Student: The target is a MoaD family protein from a Candidatus Bathyarchaeota archaeon: MAKVQVKFLSGFKGAVRGRSAEISIAGGSTVEDLLKHLCDEFGEPLRSLIFKNGKSIVENLIIFVNGRNILTINGVKTVLRDGDQIILSTPVAGG

The starting nanobody is: DVQLVESGGGLVQPGGSLRLSCAASESLFSGYVWAWYRQGPGEQRELVAVIDVEGETAYADSVKGRFTISRDNAKNMVYLLMSNLRPEDTAVYYCNRVYSKPWGQGTQVTVSS

Backbone model:
Amino acid sequence: MAKVQVKFLSGFKGAVRGRSAEISIAGGSTVEDLLKHLCDEFGEPLRSLIFKNGKSIVENLIIFVNGRNILTINGVKTVLRDGDQIILSTPVAGG
Amino acid sequence: DVQLVESGGGLVQPGGSLRLSCAASESLFSGYVWAWYRQGPGEQRELVAVIDVEGETAYADSVKGRFTISRDNAKNMVYLLMSNLRPEDTAVYYCNRVYSKPWGQGTQVTVSS
């Protein structure tokens, strides 16, 4: 199991309680696995903010792992490790 | 495309302070998430600080408590106040809205012993 810290910026206000969460995930889990886990834990409206049509991650979702944009690593297949710091934001303000 | 002009860098002793400025020619400046990044020699550009449209911020662990990002939507400016600078903060610093491909020239920050 790995523990990761997820910081939610203002675009996620109202979809999660608080501004951060510690999430326990299986070893070897990816960013995509984390996003699915978050949706299962918090439900709507978080699921609609993260997934388009319930299938694909929205194009403008901003994700950093330890200060690196995942697009410069392996995208949603980026592997997460114990102690990783995740920042989630949208490119525009959410409600 | 957006034009970005970073300024305020320079040579500073350890423990010193600098304030970086970013002027952006962006017509929808207030609607974007802005960030400061840095790149050391032979390294990839990494996030230093991010500020969203409502002013909420996040920081790389290496700079928490020492750096402050802010924005001025009326002036289309993003700032990075750097305090208690360390030699490992030496890098070229860049601002950009997140997911924008054009980068400015950056501003060099050198913290020398």

Where do they meet?

Tutor: The nanobody's framework and CDR3 cover target Ile62 and Phe64, while CDR2 reaches target Leu9, Ser10 and Arg19. Numbering is sequential along each chain. All structures and outcomes here are computed, not measured.

Student: The first trial is E56D in CDR2. Glu56 forms a salt bridge with target Arg19.

Tutor: This is predicted to stabilize the complex and becomes the current lead. The shorter Asp56 keeps the bridge and adds a probably helpful hydrogen bond to target Ser10's backbone.

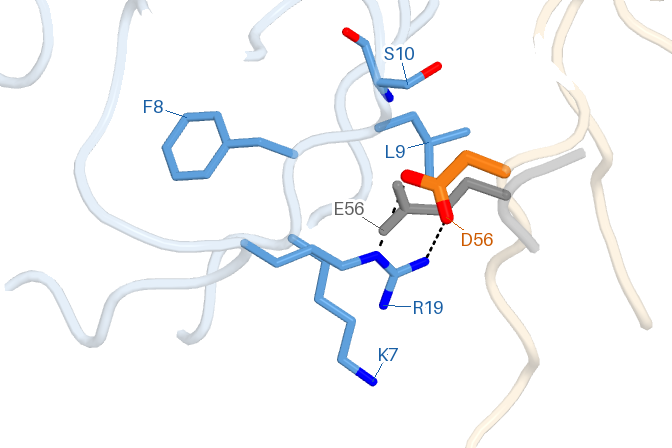
E56D near target Ser10 and Arg19, with the old side chain gray, the new orange and target residues blue. Throughout, dashed lines are the polar contacts of just the one model drawn; some don't hold up in repeat predictions, and the text doesn't count them.

Student: And E54D? Glu54 hydrogen-bonds to target Ser10.

Tutor: The prediction is destabilization, with no reliable placement of the nanobody. Aspartate may lack the reach here.

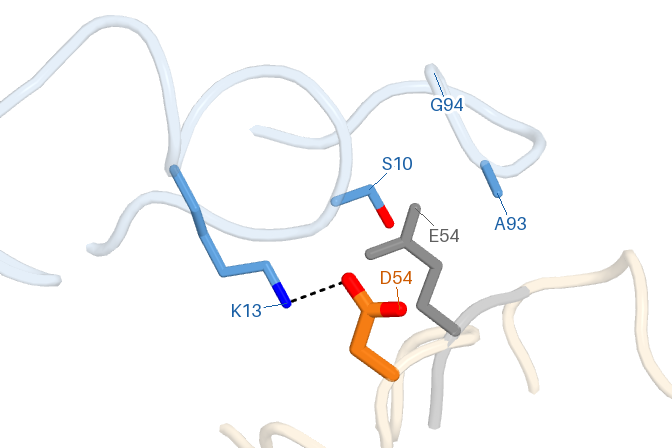
E54D near target Ser10 and Lys13.

Student: S30A/G31S changes two CDR1 residues without lasting target contacts.

Tutor: Predicted stability is essentially unchanged. Ala30 stays clear, and Ser31 only grazes target Val92 and Ala93.

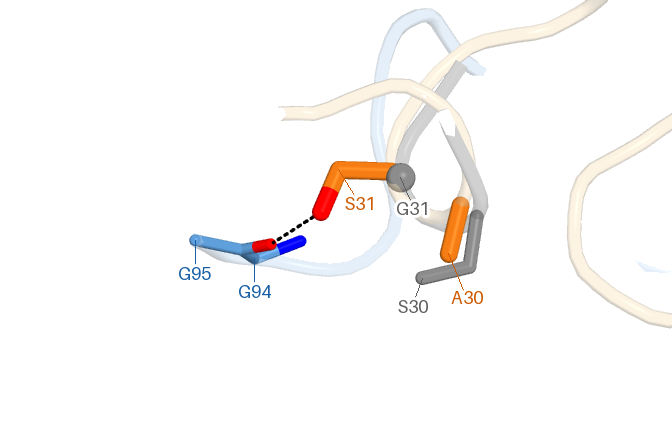
S30A/G31S near target Gly94 and Gly95.

Student: What about G31S/V98I? Val98, in CDR3, rests against target Ile62 and Phe64.

Tutor: The pair is predicted to destabilize the complex greatly, leaving its arrangement uncertain. Ser31 was just tolerated, so crowding by isoleucine seems likelier.

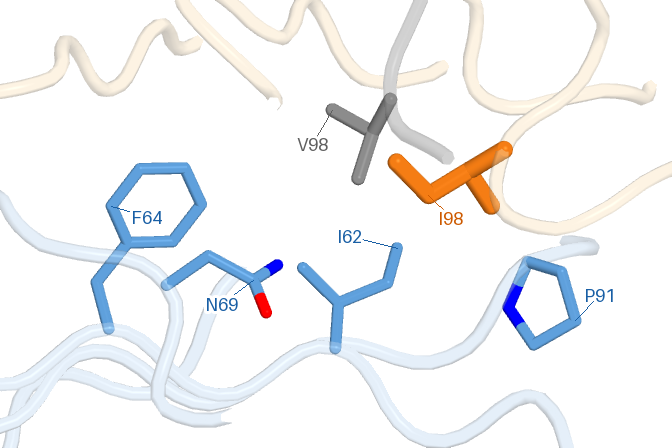
V98I near target Ile62 and Phe64.

Student: D52R/D56L? Both CDR2 aspartates hydrogen-bond to target Ser10; Asp52 also touches target Leu9, and Asp56 pairs with target Arg19.

Tutor: Severe destabilization is predicted, and no dependable pose emerges. Replacing both acids and bringing positive charge near Arg19 could be responsible.

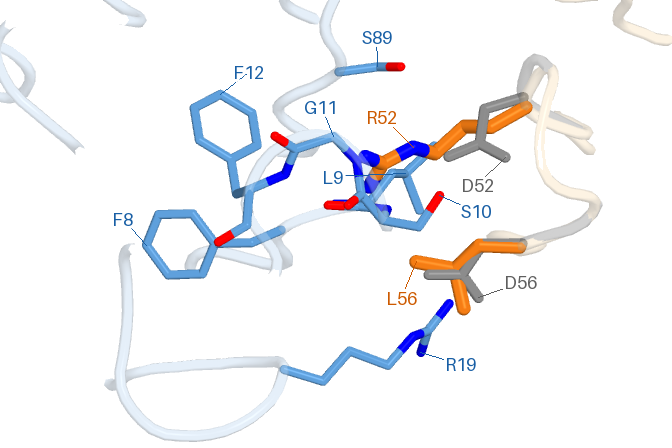
D52R/D56L laid onto the earlier pose, near target Ser10 and Arg19.

Student: D52T alone, then, at the aspartate bonded to target Ser10's side chain and backbone?

Tutor: It is predicted to destabilize the complex sharply, again without a trustworthy pose. This arrangement apparently relies on those bonds.

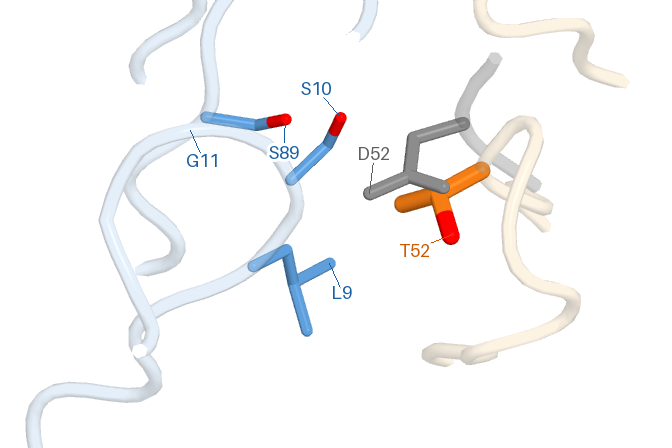
D52T near target Leu9 and Ser10.

Student: And G31S by itself, where glycine has no steady partner?

Tutor: Stability is predicted to hold level, with serine just brushing target Val92 and Ala93. That points to V98I in the earlier loss.

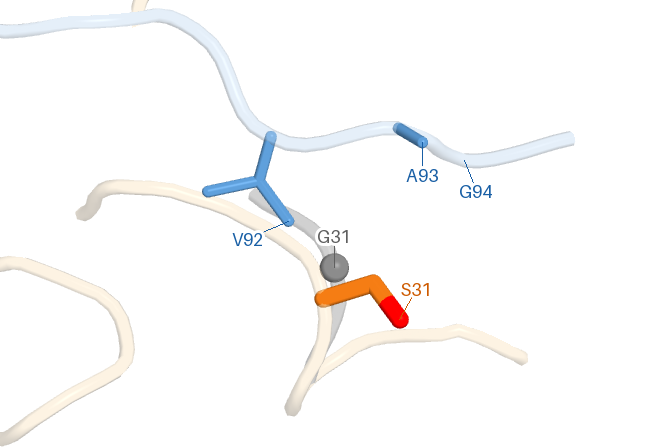
G31S near target Val92 and Ala93.

Student: V53T alters a CDR2 valine lying against target Val92 and Ala93.

Tutor: No real difference is predicted. Thr53 finds no lasting partner, so that packing seems dispensable.

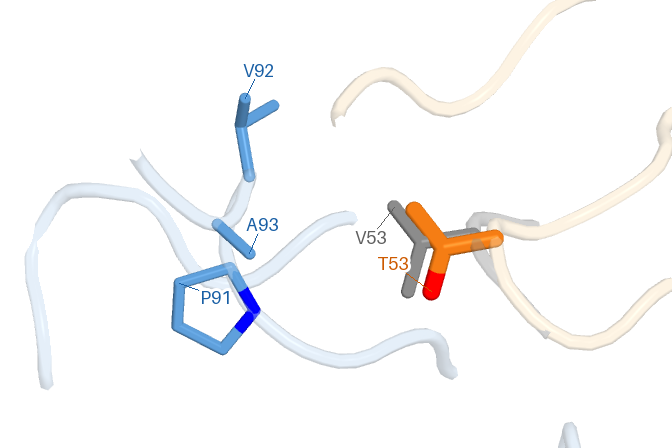
V53T near target Val92 and Ala93.

Student: V33D/V53T also changes CDR1's Val33, which touches target Ile62.

Tutor: Together they are predicted to stabilize the complex, giving a new current lead. The nanobody shifts, and Asp33 and Thr53 both hydrogen-bond to target Ser10. Asp52 leaves Ser10 for a salt bridge with target Arg19, and framework Gln44 bonds to target Thr72. Since V53T alone was neutral, Asp33 probably drives this, perhaps with Thr53's help.

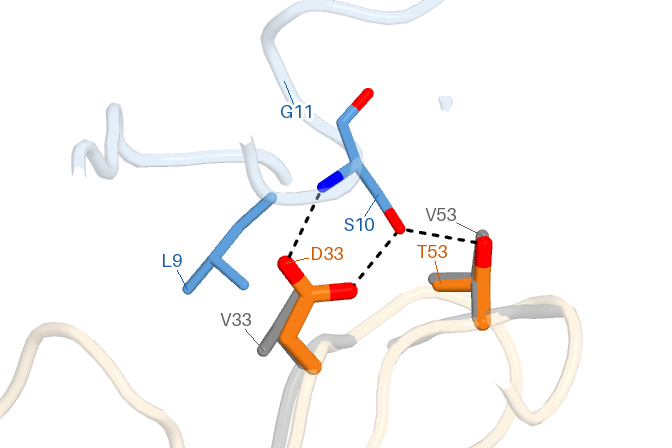
V33D/V53T near target Leu9 and Ser10, with the old binder laid onto the new pose.

Student: D52Y/T57L? Asp52 now pairs with target Arg19, and neighboring CDR2 residue Thr57 skims target Lys7.

Tutor: A large destabilization is predicted, with no convincing pose. Lost charge or added bulk could explain it.

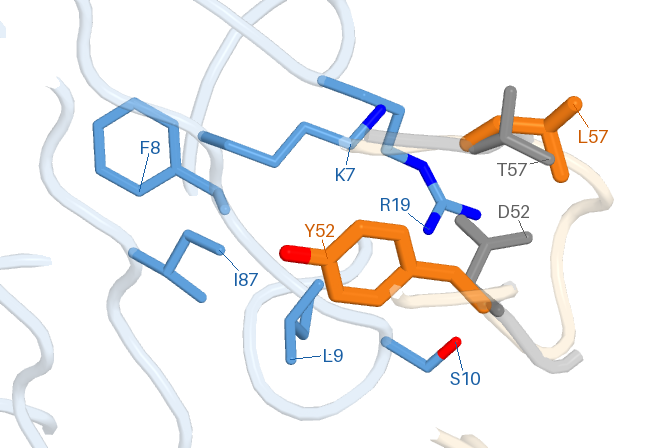
D52Y/T57L laid onto the earlier pose, near target Lys7 and Arg19.

Student: In V50A/T53Y, CDR2's Val50 starts against target Leu9, and Thr53 bonded to target Ser10.

Tutor: This is predicted to destabilize the complex. Ala50 loses Leu9, and Tyr53 touches target Ser10 and Ala93 without hydrogen bonds. Asp52's bridge also disappears, so several losses may contribute.

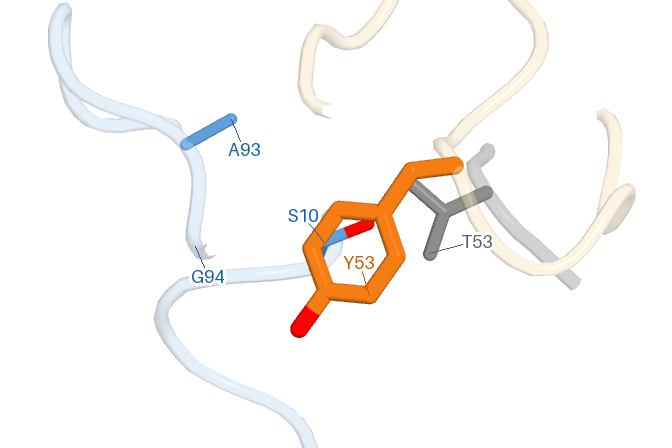
T53Y near target Ser10 and Ala93.

Student: How does E54Q/A58Q fare? Glu54 bridges to target Lys13 and Arg19, while Ala58, also in CDR2, touches target Lys7.

Tutor: The complex is predicted to be about as stable. Gln54 loses both bridges, but Gln58 hydrogen-bonds to Lys7, possibly compensating.

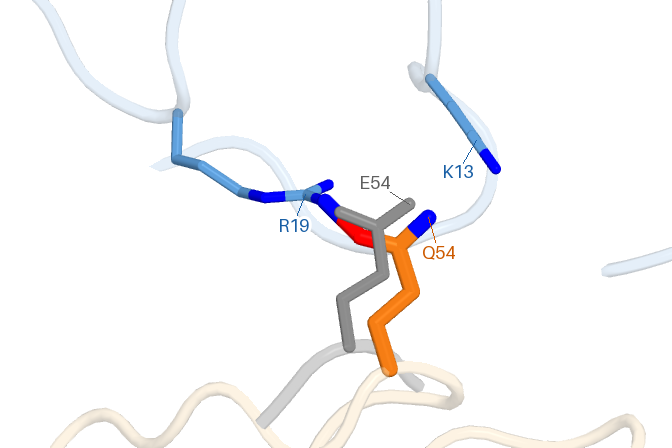
E54Q near target Lys13 and Arg19.

Student: L28Y/D33T? CDR1's Leu28 has no regular contact, and Asp33 holds target Ser10.

Tutor: They are predicted to destabilize the complex markedly. Tyr28 finds no partner, Thr33 bonds to target Thr90's backbone, and the nanobody shifts, losing Thr53's backbone bond to Ser10. That suggests Asp33 anchors the current lead's pose.

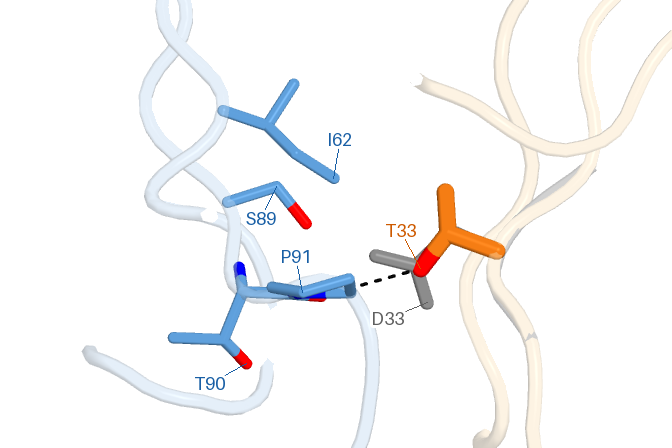
D33T near target Ser89 and Thr90, with the old binder laid onto the new pose.

Student: Consider D56P/Y99L. Asp56 now pairs with target Lys7 and touches target Arg19; CDR3's Tyr99 lies on target Ile62.

Tutor: Predicted stability falls. Pro56 loses those contacts, and Leu99 meets target Pro91 instead. The missing salt bridge may matter, though neither mutation is isolated.

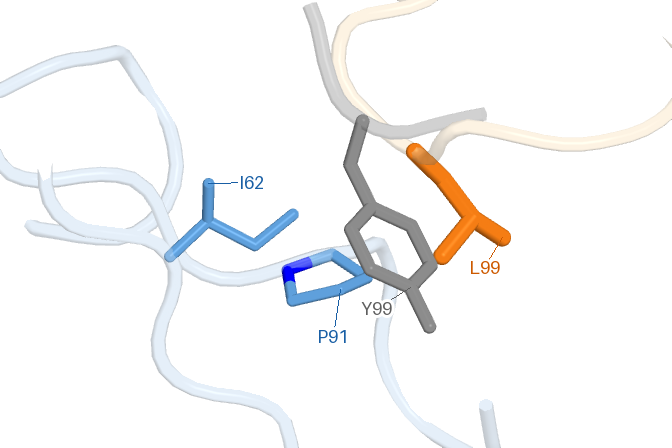
Y99L near target Ile62 and Pro91.

Student: D52S/E54Q? Both acids pair with target Arg19, and Glu54 also with target Lys13.

Tutor: This is predicted to destabilize the complex heavily. Neither replacement makes more than glancing contact, and nanobody Gln44 loses its bond to target Arg68. Removing both acids may leave Arg19 poorly balanced.

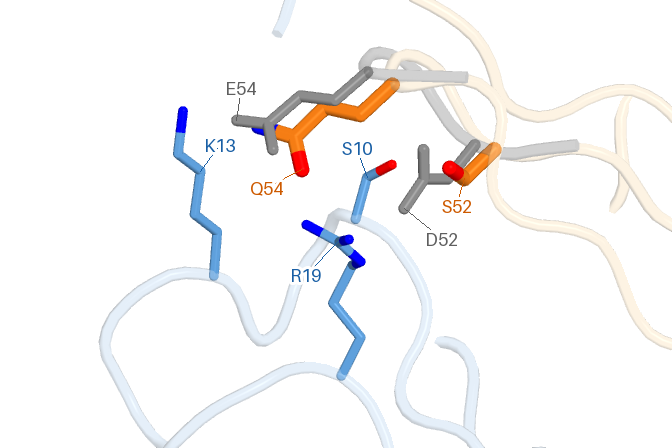
D52S/E54Q near target Ser10, Lys13 and Arg19.

Student: G31E changes a glycine that only brushes target Ala93.

Tutor: The predicted effect is negligible. Glu31 makes no persistent contact, and new bonds from nanobody Asp61 to target Gln85 bring no evident gain.

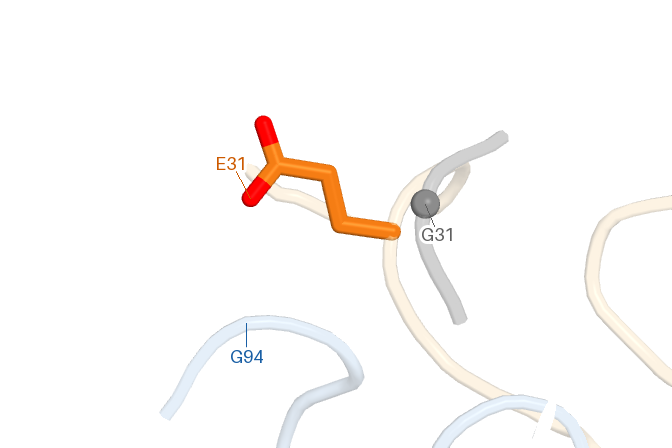
G31E near target Gly94.

Student: And D33Q/V98S? Asp33 bonds to target Ser10, and Val98 now sits against target Leu9 and Phe64.

Tutor: Strong destabilization is predicted. The pose moves: Gln33 bonds to target Ser10 and Ser89 but misses Ser10's backbone, while Ser98 merely skims target Ile62 and Pro91. Both that lost bond and the lost hydrophobic packing may count.

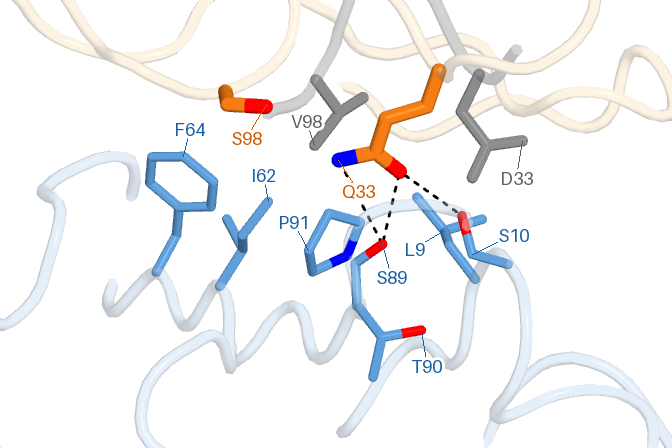
D33Q/V98S near target Leu9, Ser10, Phe64 and Ser89.

Student: What of D52T/Y99D? Asp52 pairs with target Arg19, and Tyr99 contacts target Ile62.

Tutor: The combination is predicted to stabilize the complex and becomes the current lead. Thr52 nestles against target Leu9, while Asp99 touches target Ile62 and Phe64 and hydrogen-bonds to target Asn69. Neither earns the credit alone. D52T was costly earlier, but Asp33 and Thr53 now hold Ser10, and Glu54 still pairs with Arg19, which may free position 52.

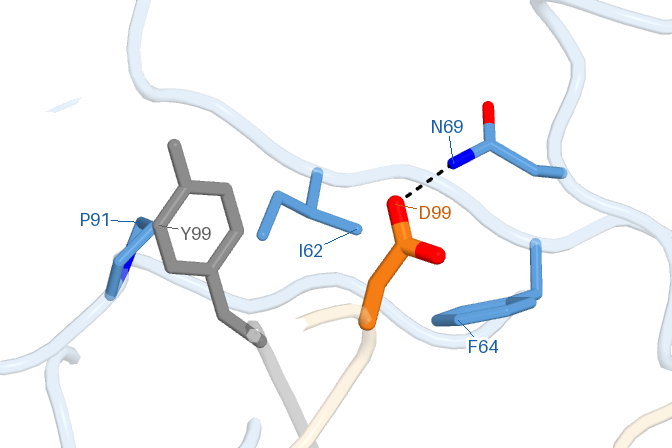
Y99D near target Ile62, Phe64 and Asn69.

Student: Which design is best overall?

Tutor: The one carrying V33D/D52T/V53T/E56D/Y99D, predicted to form a far more stable complex than the start, with moderate confidence in its interface: DVQLVESGGGLVQPGGSLRLSCAASESLFSGYDWAWYRQGPGEQRELVAVITTEGDTAYADSVKGRFTISRDNAKNMVYLLMSNLRPEDTAVYYCNRVDSKPWGQGTQVTVSS

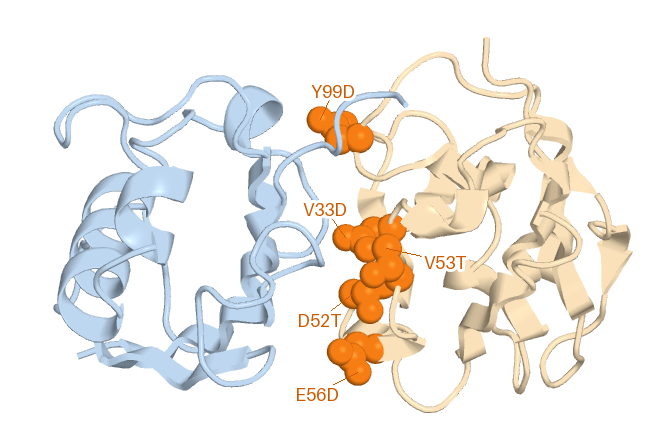
The final complex, with the target pale blue, the binder pale orange and changed side chains as orange spheres.

Student: So what does this target want from a binder?

Tutor: The predictions favor short hydrogen-bonding side chains around target Ser10, supplied by Asp33 and Thr53. They favor acids near target Lys13 and Arg19, with glutamate at nanobody position 54 and aspartate at 56. Target Leu9 and Phe64 suit compact hydrophobic partners such as Val50 and Val98. Framework Tyr37 and Leu47 also cover Phe64, and Gln44 bonds to target Arg68 and Thr72, though these go untested. Thr52 and Asp99 are favored as a pair, while nanobody positions 30 and 31 seem to matter little.

The predictions argue against bulky residues at 52 or 53, enlarging Val98, removing the acids at 52 and 54 together, and giving up Ser10's hydrogen bonds without a replacement. Much of that evidence comes from paired mutations, so individual effects remain uncertain.